The target was FlgF, a flagellar basal-body rod protein from Rhodospirillales. Its binding site was a patch of loops and neighbouring strands, rich in proline and aspartate, and the binder was a 125-residue nanobody. None of the designs was made or tested; all structures and binding effects were computed.

Target sequence: MENTAYVSLSSQAALWRQMEVVANNMANANTPAFKSEVAMFKEYSVKTKSDATPFGRKISYVQDVGMLRNTAEGPLASTGAPLDVAIHGDGYFTLDTPSGPRFTREGHFRLDETGMVVTAAGYPVLQQNDQPIVVAPNEANITIAADGTISTENGNIGKLKLVKFENEQDLTKAGNGSYQTTSDPSPVDKPVLSQGMLEQSNVQPILEMTHMMKILRTYEGVQNMLQNEHDRQIKAMPILSQSQQA

Starting nanobody: DVQLVESGGGLVQPGGSLRLSCAASGFTFSLYVMGWFRQAPGKEREFIGAIRGGTGKTYYADSEQGRFTISRDNSKNTLYLQMNSLRPEDTAVYYCAKIAYFDPNNPLNFEVDYWGQGTLVTVSS

Here is the predicted structure of the unmutated complex.
């Protein structure tokens, strides 16, 4: 494989990865609590030679080194639903899942058939003592105070657990708008919650479209480089065939 | 620092019982899935079972056949394994684990975050 083709393939892989990230951001522009991401790459330079540059030339490789998440709070939207809860500022709800604890900023909750407060996927939402929240069958008026205290007409049930992380980039996606980590969470000292609201995506669609067009322009440049190398190879073939025929 | 210290291993006769303990520190014990594993000489480490944080639901490997019971005491940060009707085949080093990922529909699909040092259980014949 010629060095130009090898460099171009690594650049196309990086561009494809960037396009996948941008497409995913745009697809989730209306997904509650979604956090936009950017692919991270590291460039390597090595010297090599080819028939076009007998003294050597610099070839750059691209290595995928991970994702950077924009953890900025998305705008809050009123829904009026009593089990929709938005977090102001830092913090995550804690979920109990069969695969371990997970964390989310999406506060779209429901009651399951046993009266347990769960996410859309059915994962229990934890209170401060790390137990699920259960609402009695005859309790209809659920109030969630700004500090996370949950009450009904029969009194207090518990208090929503909010946690924070020293490095939010250590959180990895675990599906259904949730995150997982090996880092142990810390409690949020003064949580501020709003019942009847949901955090929206922090994706900026116009910015994502600008990134997409930049990626496409760069991709066209790589394709032109590949076509030029292909054309060079084709032009060399008749010379070699003519020499052997002679 | 995450630490998992197993205890309660030793020599027991076939048909006997043994209770293993795992003292945990350095993390919020009540939150995480904890598991028990064993490794017999010359064999790969084998999943025994797991217990969730939160609800405390337990999951067992099909091979243990109901002889083992996993429990936890979140106030003491301690995981337990009660082993009954022990057989010579149960001779192994038993490990406590903090589980990072566990698929309850496929218990062989798991990832462990931290392992304990292990405690030897010998069932003599």
């Amino acid at each position: 494989m010629e060095n130009t083709a090898y460099v171009s393939l690594s650049s196309q892989a990086a561009l494809w990865r960037q396009m996948e990230v941008v497409a995913n951001n745009m697809a989730n522009a209306n997904t509650p609590a979604f956090k936009s991401e950017v692919a991270m790459f590291k460039e390597y330079s090595v010297k090599t030679k080819s028939d076009a540059t007998p003294f050597g030339r610099k070839i750059s490789y691209v290595q995928d080194v991970g994702m950077l998440r924009n953890t900025a709070e998305g705008p809050l939207a009123s829904t009026g639903a009593p089990l929709d809860v938005a977090i102001h500022g830092d913090g995550y709800f804690t979920l109990d899942t069969p695969s371990g604890p997970r964390f989310t900023r999406e506060g779209h909750f429901r009651l399951d058939e046993t009266g347990m407060v769960v996410t859309a996927a059915g994962y229990p939402v934890l209170q401060q003592n790390d137990q699920p929240i259960v609402v009695a069958p005859n309790e209809a008026n659920i109030t969630i105070a700004a500090d996370g205290t949950i009450s009904t007409e029969n009194g207090n049930i518990g208090k929503l657990k909010l946690v924070k992380f020293e490095n939010e980039q250590d959180l990895t996606k675990a599906g259904n708008g949730s995150y997982q980590t090996t880092s142990d969470p810390s409690p949020v000292d003064k949580p501020v919650l709003s019942q009847g609201m949901l955090e929206q995506s922090n994706v900026q669609p116009i910015l994502e479209m600008t990134h997409m067009m930049k990626i496409l322009r760069t991709y066209e440049g790589v394709q032109n480089m590949l076509q030029n190398e292909h054309d060079r190879q084709i032009k060399a073939m008749p010379i070699l065939s003519q020499s052997q025929q002679a | 620092d995450v630490q998992l210290v197993e205890s309660g291993g030793g020599l027991v006769q076939p048909g006997g019982s043994l209770r293993l303990s795992c003292a945990a520190s350095g993390f919020t014990f009540s939150l995480y899935v904890m598991g028990w594993f064993r490794q017999a000489p010359g064999k790969e480490r084998e999943f025994i079972g797991a217990i969730r944080g939160g609800t405390g639901k337990t999951y067992y490997a099909d091979s243990e056949q109901g002889r083992f019971t996993i429990s936890r005491d979140n106030s003491k940060n301690t995981l337990y394994l009660q082993m009954n009707s022990l057989r010579p085949e149960d001779t192994a080093v038993y490990y406590c684990a903090k589980i990072a990922y566990f698929d309850p529909n496929n218990p062989l699909n798991f990832e462990v975050d931290y392992w304990g040092q292990g405690t030897l259980v010998t069932v003599s014949s």

Residues were numbered sequentially along each chain, not by an antibody scheme. In the starting model, all three of the nanobody's complementarity-determining regions (CDRs) met the target. CDR1 lay against Pro101, Asp130, Asp184 and Pro185, CDR2 against Asp96, Thr97, Pro98 and Gln131, and CDR3 against Pro98 and Ser99.

## Trial 1: Pro104

Replacement of proline 104 to serine was evaluated, and the variant was predicted to bind more weakly than the starting design. This CDR3 proline had rested against target Pro98, whereas the serine variant could not be placed reliably. A small polar side chain probably substituted poorly for the nonpolar ring, and the starting design was retained.

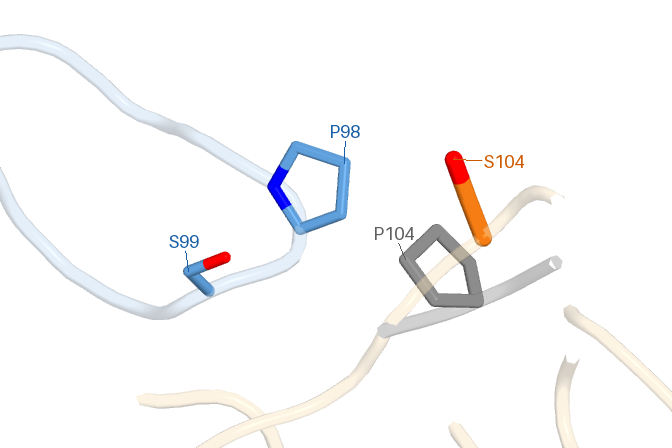
Proline 104 (gray, old) to serine (orange, new), with target Pro98 and Ser99 in blue. Here and below, any dashes link polar atoms that lie close in one sampled model; some don't hold up in repeat predictions, and the text doesn't count them.

## Trial 2: Gly54 and Pro104

A variant combined glycine 54 to serine with proline 104 to serine; predicted affinity decreased relative to the starting design. The Gly54 backbone had hydrogen-bonded to target Gln131, and Pro104 had contacted target Pro98. No dependable binding geometry emerged, and the pair was discarded. Since Ser104 had already been unfavorable alone, the effect of Ser54 remained uncertain.

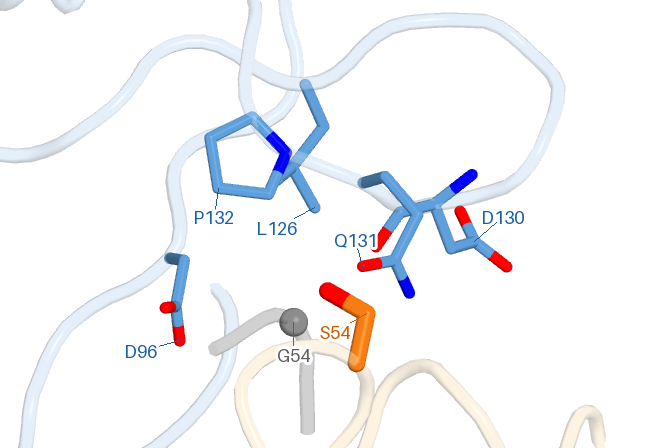
Glycine 54 to serine, overlaid on the earlier pose near target Asp130, Gln131 and Pro132.

## Trial 3: Tyr59

For tyrosine 59 to arginine, the predicted outcome was essentially no change in affinity. The CDR2 tyrosine had only grazed target Pro98, and arginine found no consistent partner, suggesting that the position contributed little. Tyrosine was kept.

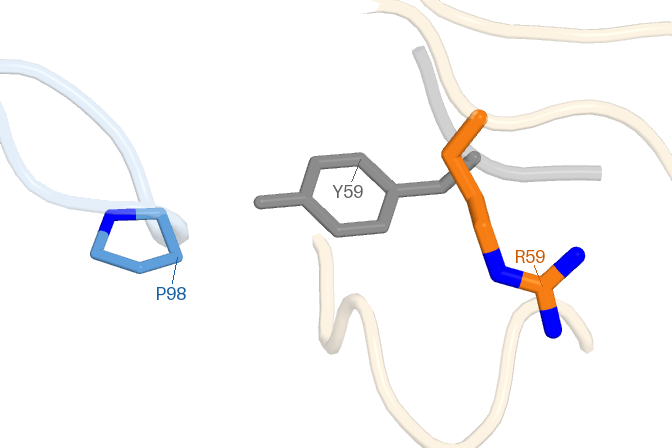
Tyrosine 59 to arginine, beside target Pro98.

## Trial 4: Asn105

Asparagine 105 to aspartate amounted to an upgrade in predicted binding, and the variant became the best design so far. The replacement added a negative charge to CDR3 with little change in shape. Neither residue touched the target consistently, so the contacts did not explain the gain.

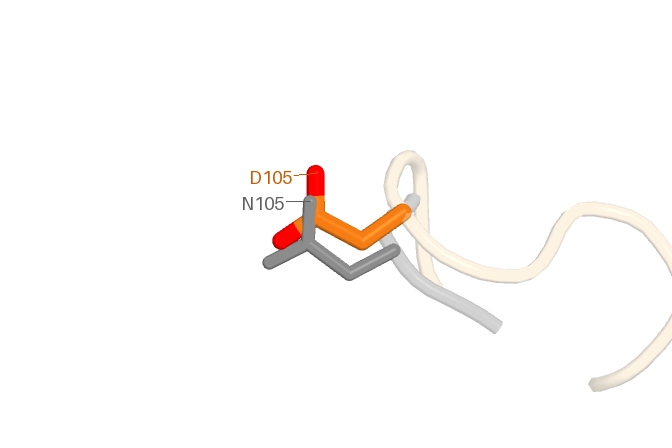
Asparagine 105 to aspartate, with no target residue near enough to be drawn.

## Trial 5: Tyr32 and Arg52

With tyrosine 32 to arginine and arginine 52 to tyrosine, modelled binding deteriorated sharply against the best design so far. In CDR1, Tyr32 had packed against target Pro101 and hydrogen-bonded to Asp184. In CDR2, Arg52 had formed a salt bridge with target Asp96 while lying along Thr97 and Pro98. The variant had no reliable pose and was dropped. Neutral tyrosine could not have preserved the salt bridge, but the loss could not be assigned to either replacement alone.

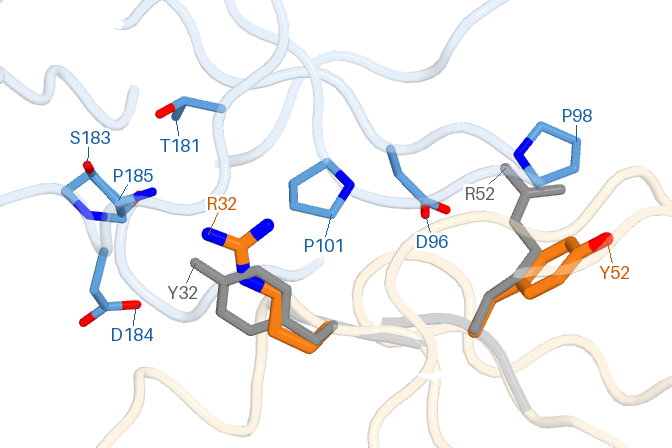
Tyrosine 32 to arginine and arginine 52 to tyrosine, overlaid on the earlier pose with target Asp96, Pro98, Pro101 and Asp184.

## Trial 6: Gly54

Glycine 54 to tyrosine was evaluated, and this binder was predicted to bind far more weakly than the best design so far. In that design, the Gly54 backbone hydrogen-bonded to target Gln131 and to the backbone of Asp130. With tyrosine, the placement of the nanobody became uncertain. Glycine, which was retained, probably allowed this close approach because it lacks a side chain.

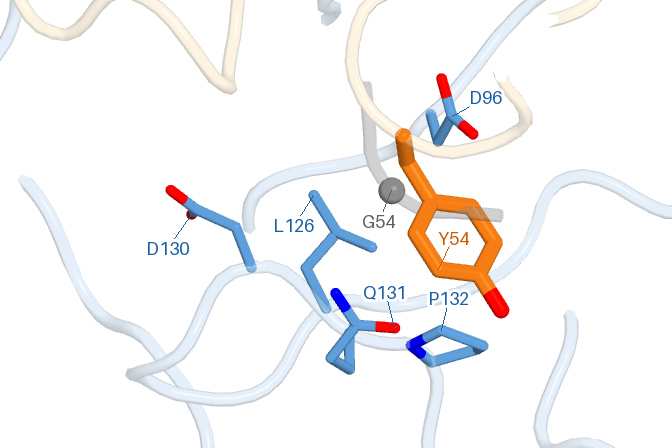
Glycine 54 to tyrosine, near target Leu126, Asp130, Gln131 and Pro132.

## Trial 7: Thr28

The next variant carried threonine 28 to lysine; computed affinity fell far below that of the best design so far. This CDR1 threonine had hydrogen-bonded to target Asp184 through both backbone and hydroxyl. The lysine variant gave no well-defined complex and was set aside. Although its charge complemented aspartate, lysine was probably too long and flexible to reproduce that compact arrangement.

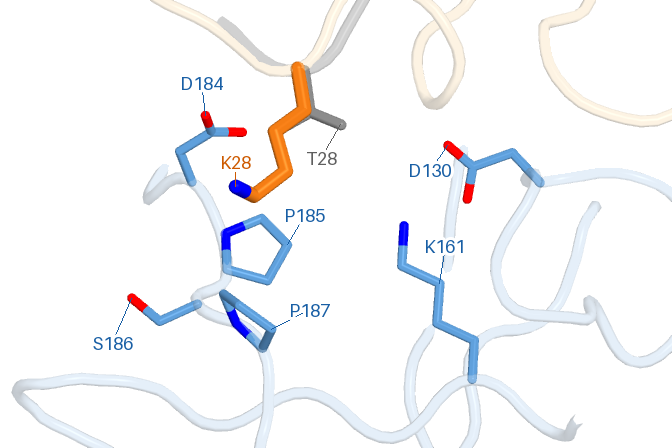
Threonine 28 to lysine, near target Lys161, Asp184 and Pro185.

## Trial 8: Gly54

For glycine 54 to aspartate, the predicted outcome was a large loss of affinity, and glycine stayed. Its backbone bonds to target Asp130 and Gln131 gave way to an unresolved binding mode. Repulsion from nearby target aspartates may have contributed, but the similar result with neutral tyrosine pointed to limited room or a need for glycine's backbone freedom.

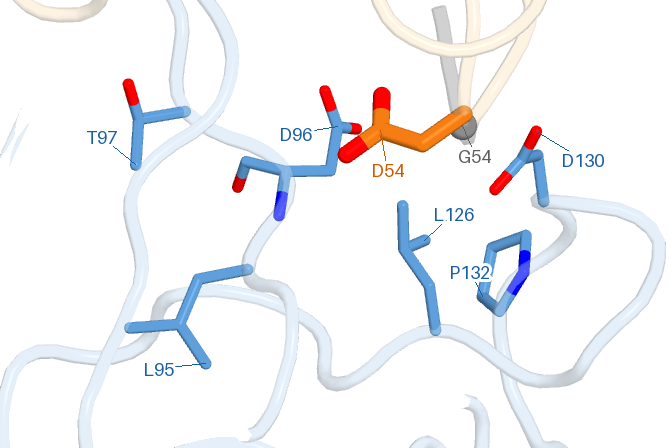
Glycine 54 to aspartate, overlaid on the earlier pose near target Asp96, Asp130 and Pro132.

## Trial 9: Leu31 and Ala100

Leucine 31 to isoleucine, together with alanine 100 to serine, represented an upgrade in modelled binding, and both were carried forward. In CDR1, isoleucine sat against target Pro101, Asp130 and Pro185, as leucine had. In CDR3, serine only brushed target Ser99, like alanine before it. The unchanged contacts revealed neither the reason for the gain nor which replacement produced it.

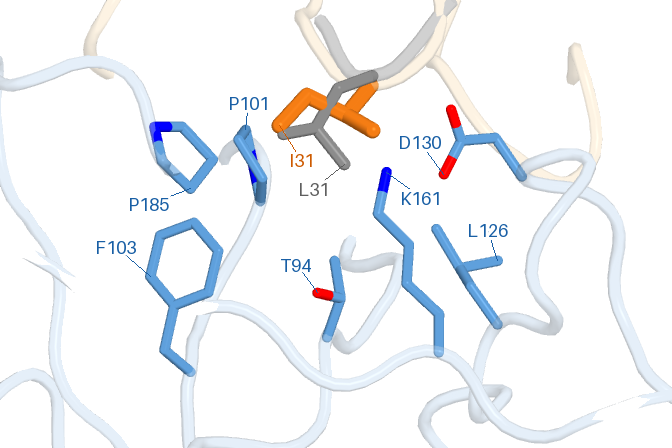
Leucine 31 to isoleucine, among target Thr94, Pro101, Phe103, Asp130 and Pro185.

## Trial 10: Gly54

For the glycine 54 to phenylalanine variant, binding was expected to deteriorate greatly, and the replacement was rejected. Glycine had made a backbone hydrogen bond to target Gln131 in the best design so far, whereas the variant could not be positioned with confidence. A nonpolar ring thus fared like tyrosine and aspartate, again suggesting little tolerance for a side chain here.

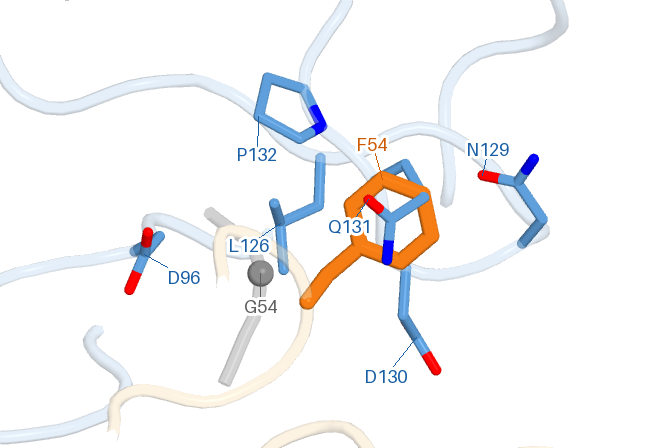
Glycine 54 to phenylalanine, overlaid on the earlier pose near target Asp130, Gln131 and Pro132.

## Trial 11: Arg52 and Gly54

Arginine 52 to glycine was evaluated with glycine 54 to aspartate, and predicted binding was far weaker than for the best design so far. Arg52 had engaged both the carboxylate and the backbone of target Asp96, and Gly54 had bonded to target Gln131. The variant lacked a trustworthy pose and was abandoned. Removing the salt bridge was plausibly costly, but Asp54 alone had already caused a large predicted loss.

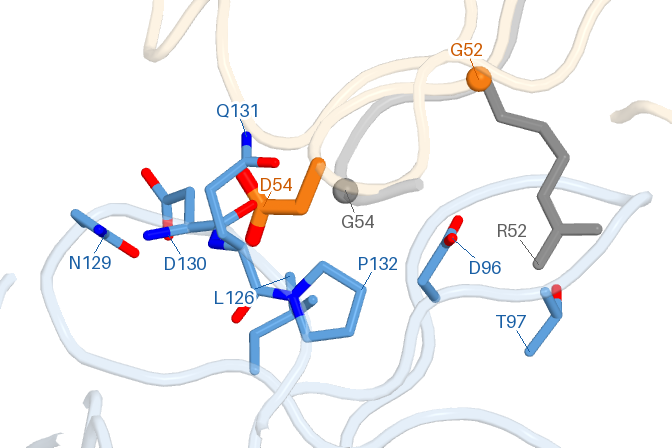
Arginine 52 to glycine and glycine 54 to aspartate, overlaid on the earlier pose with target Asp96, Thr97, Asp130 and Gln131.

## Trial 12: Val33

Another variant carried valine 33 to isoleucine; predicted affinity increased relative to the best design so far. The CDR1 valine had scarcely reached target Pro98, Ser99 and Gly100, while isoleucine settled against Ser99 and Gly100. Its additional carbon probably closed a small gap beside this loop, and the replacement was adopted.

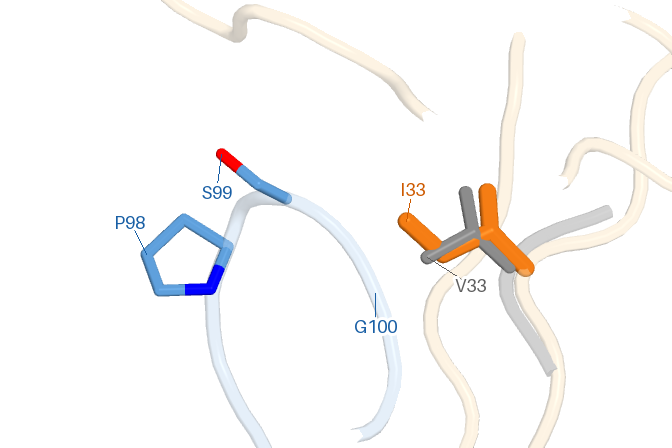
Valine 33 to isoleucine, beside target Pro98, Ser99 and Gly100.

## Trial 13: Pro104

For proline 104 to serine, now applied to the best design so far, the predicted outcome was a loss of affinity. This time the variant could be placed, and serine made only glancing contact with target Pro98, where proline had packed. This supported the inference that the ring supplied useful nonpolar surface, perhaps also stiffening CDR3. Proline remained.

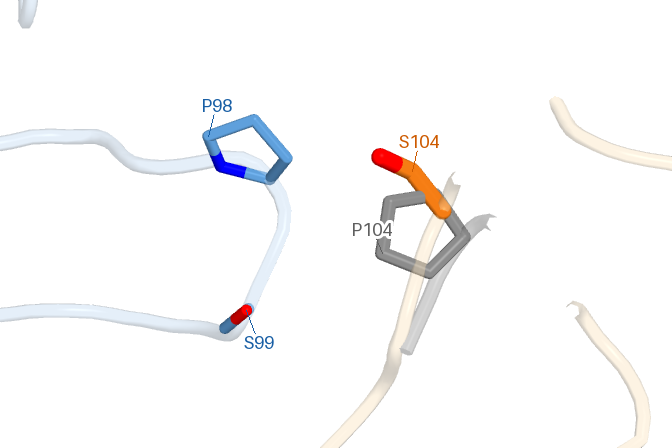
Proline 104 to serine, beside target Pro98 and Ser99.

## Trial 14: Ser30

Serine 30 to glycine could be regarded as an upgrade to computed binding, and it was kept. Serine had touched and hydrogen-bonded to target Asp130, which glycine hardly contacted, but the binder's adjacent Ile31 gained packing against target Phe103. A more flexible CDR1 may have let isoleucine seat more deeply, outweighing the lost hydrogen bond.

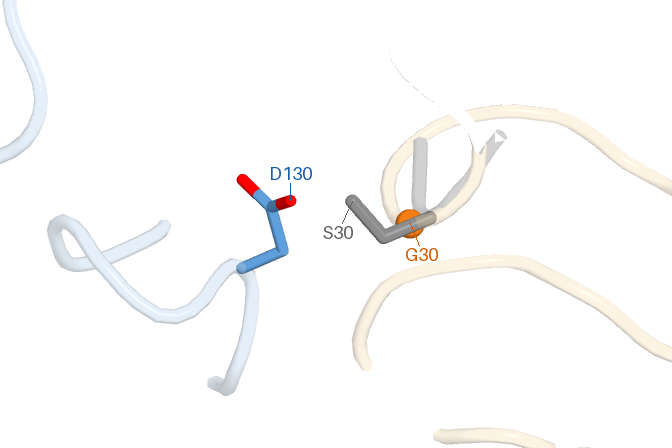
Serine 30 to glycine, beside target Asp130.

## Trial 15: Tyr101

For the tyrosine 101 to tryptophan variant, predicted binding persisted about unchanged. The CDR3 tyrosine had lain against target Ser99, which tryptophan only skimmed, while binder Phe102 gained a hydrogen bond between its backbone and that of Ser99. These changes may have offset each other, and tyrosine was retained.

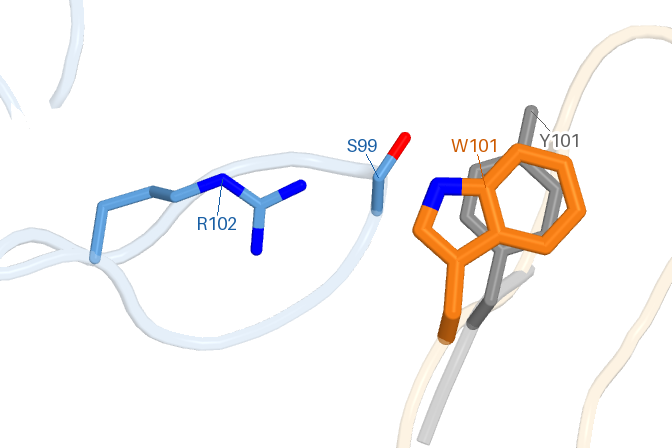
Tyrosine 101 to tryptophan, near target Ser99 and Arg102.

## The resulting design

The best design overall carried serine 30 to glycine, leucine 31 to isoleucine, valine 33 to isoleucine, alanine 100 to serine and asparagine 105 to aspartate. It was predicted to bind far better than the starting nanobody, with a confidently modelled interface.

Final nanobody: DVQLVESGGGLVQPGGSLRLSCAASGFTFGIYIMGWFRQAPGKEREFIGAIRGGTGKTYYADSEQGRFTISRDNSKNTLYLQMNSLRPEDTAVYYCAKISYFDPDNPLNFEVDYWGQGTLVTVSS

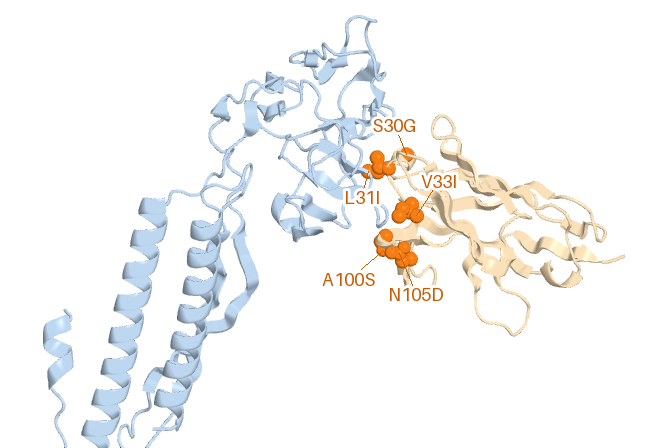
The whole final complex, with the target pale blue, the binder pale orange and side chains differing from the start as orange spheres.

The predictions favored a binder that met the target's aspartates with well-placed polar groups: the hydroxyls of Thr28 and Tyr32 for target Asp184, and the positive Arg52 and small polar Thr55 for target Asp96. Of these, only Thr28 was replaced alone, and Thr55 was never varied. Close packing came from Ile31 against target Pro101, Phe103 and Pro185, Ile33 against target Ser99 and Gly100, and Pro104 against target Pro98. Beside target Ser99, binder position 101 accepted either aromatic residue tried, and Phe102 supplied a backbone hydrogen bond.

The models also favored glycine at binder position 54, whose backbone approached target Asp130 and Gln131, glycine at 30 and, for unexplained reasons, aspartate at 105. They argued against aromatic or acidic side chains at 54, lysine at 28, serine at 104, and exchanging the residues at 32 and 52. On this surface, modest adjustments around the existing polar anchors were predicted to serve better than replacing them.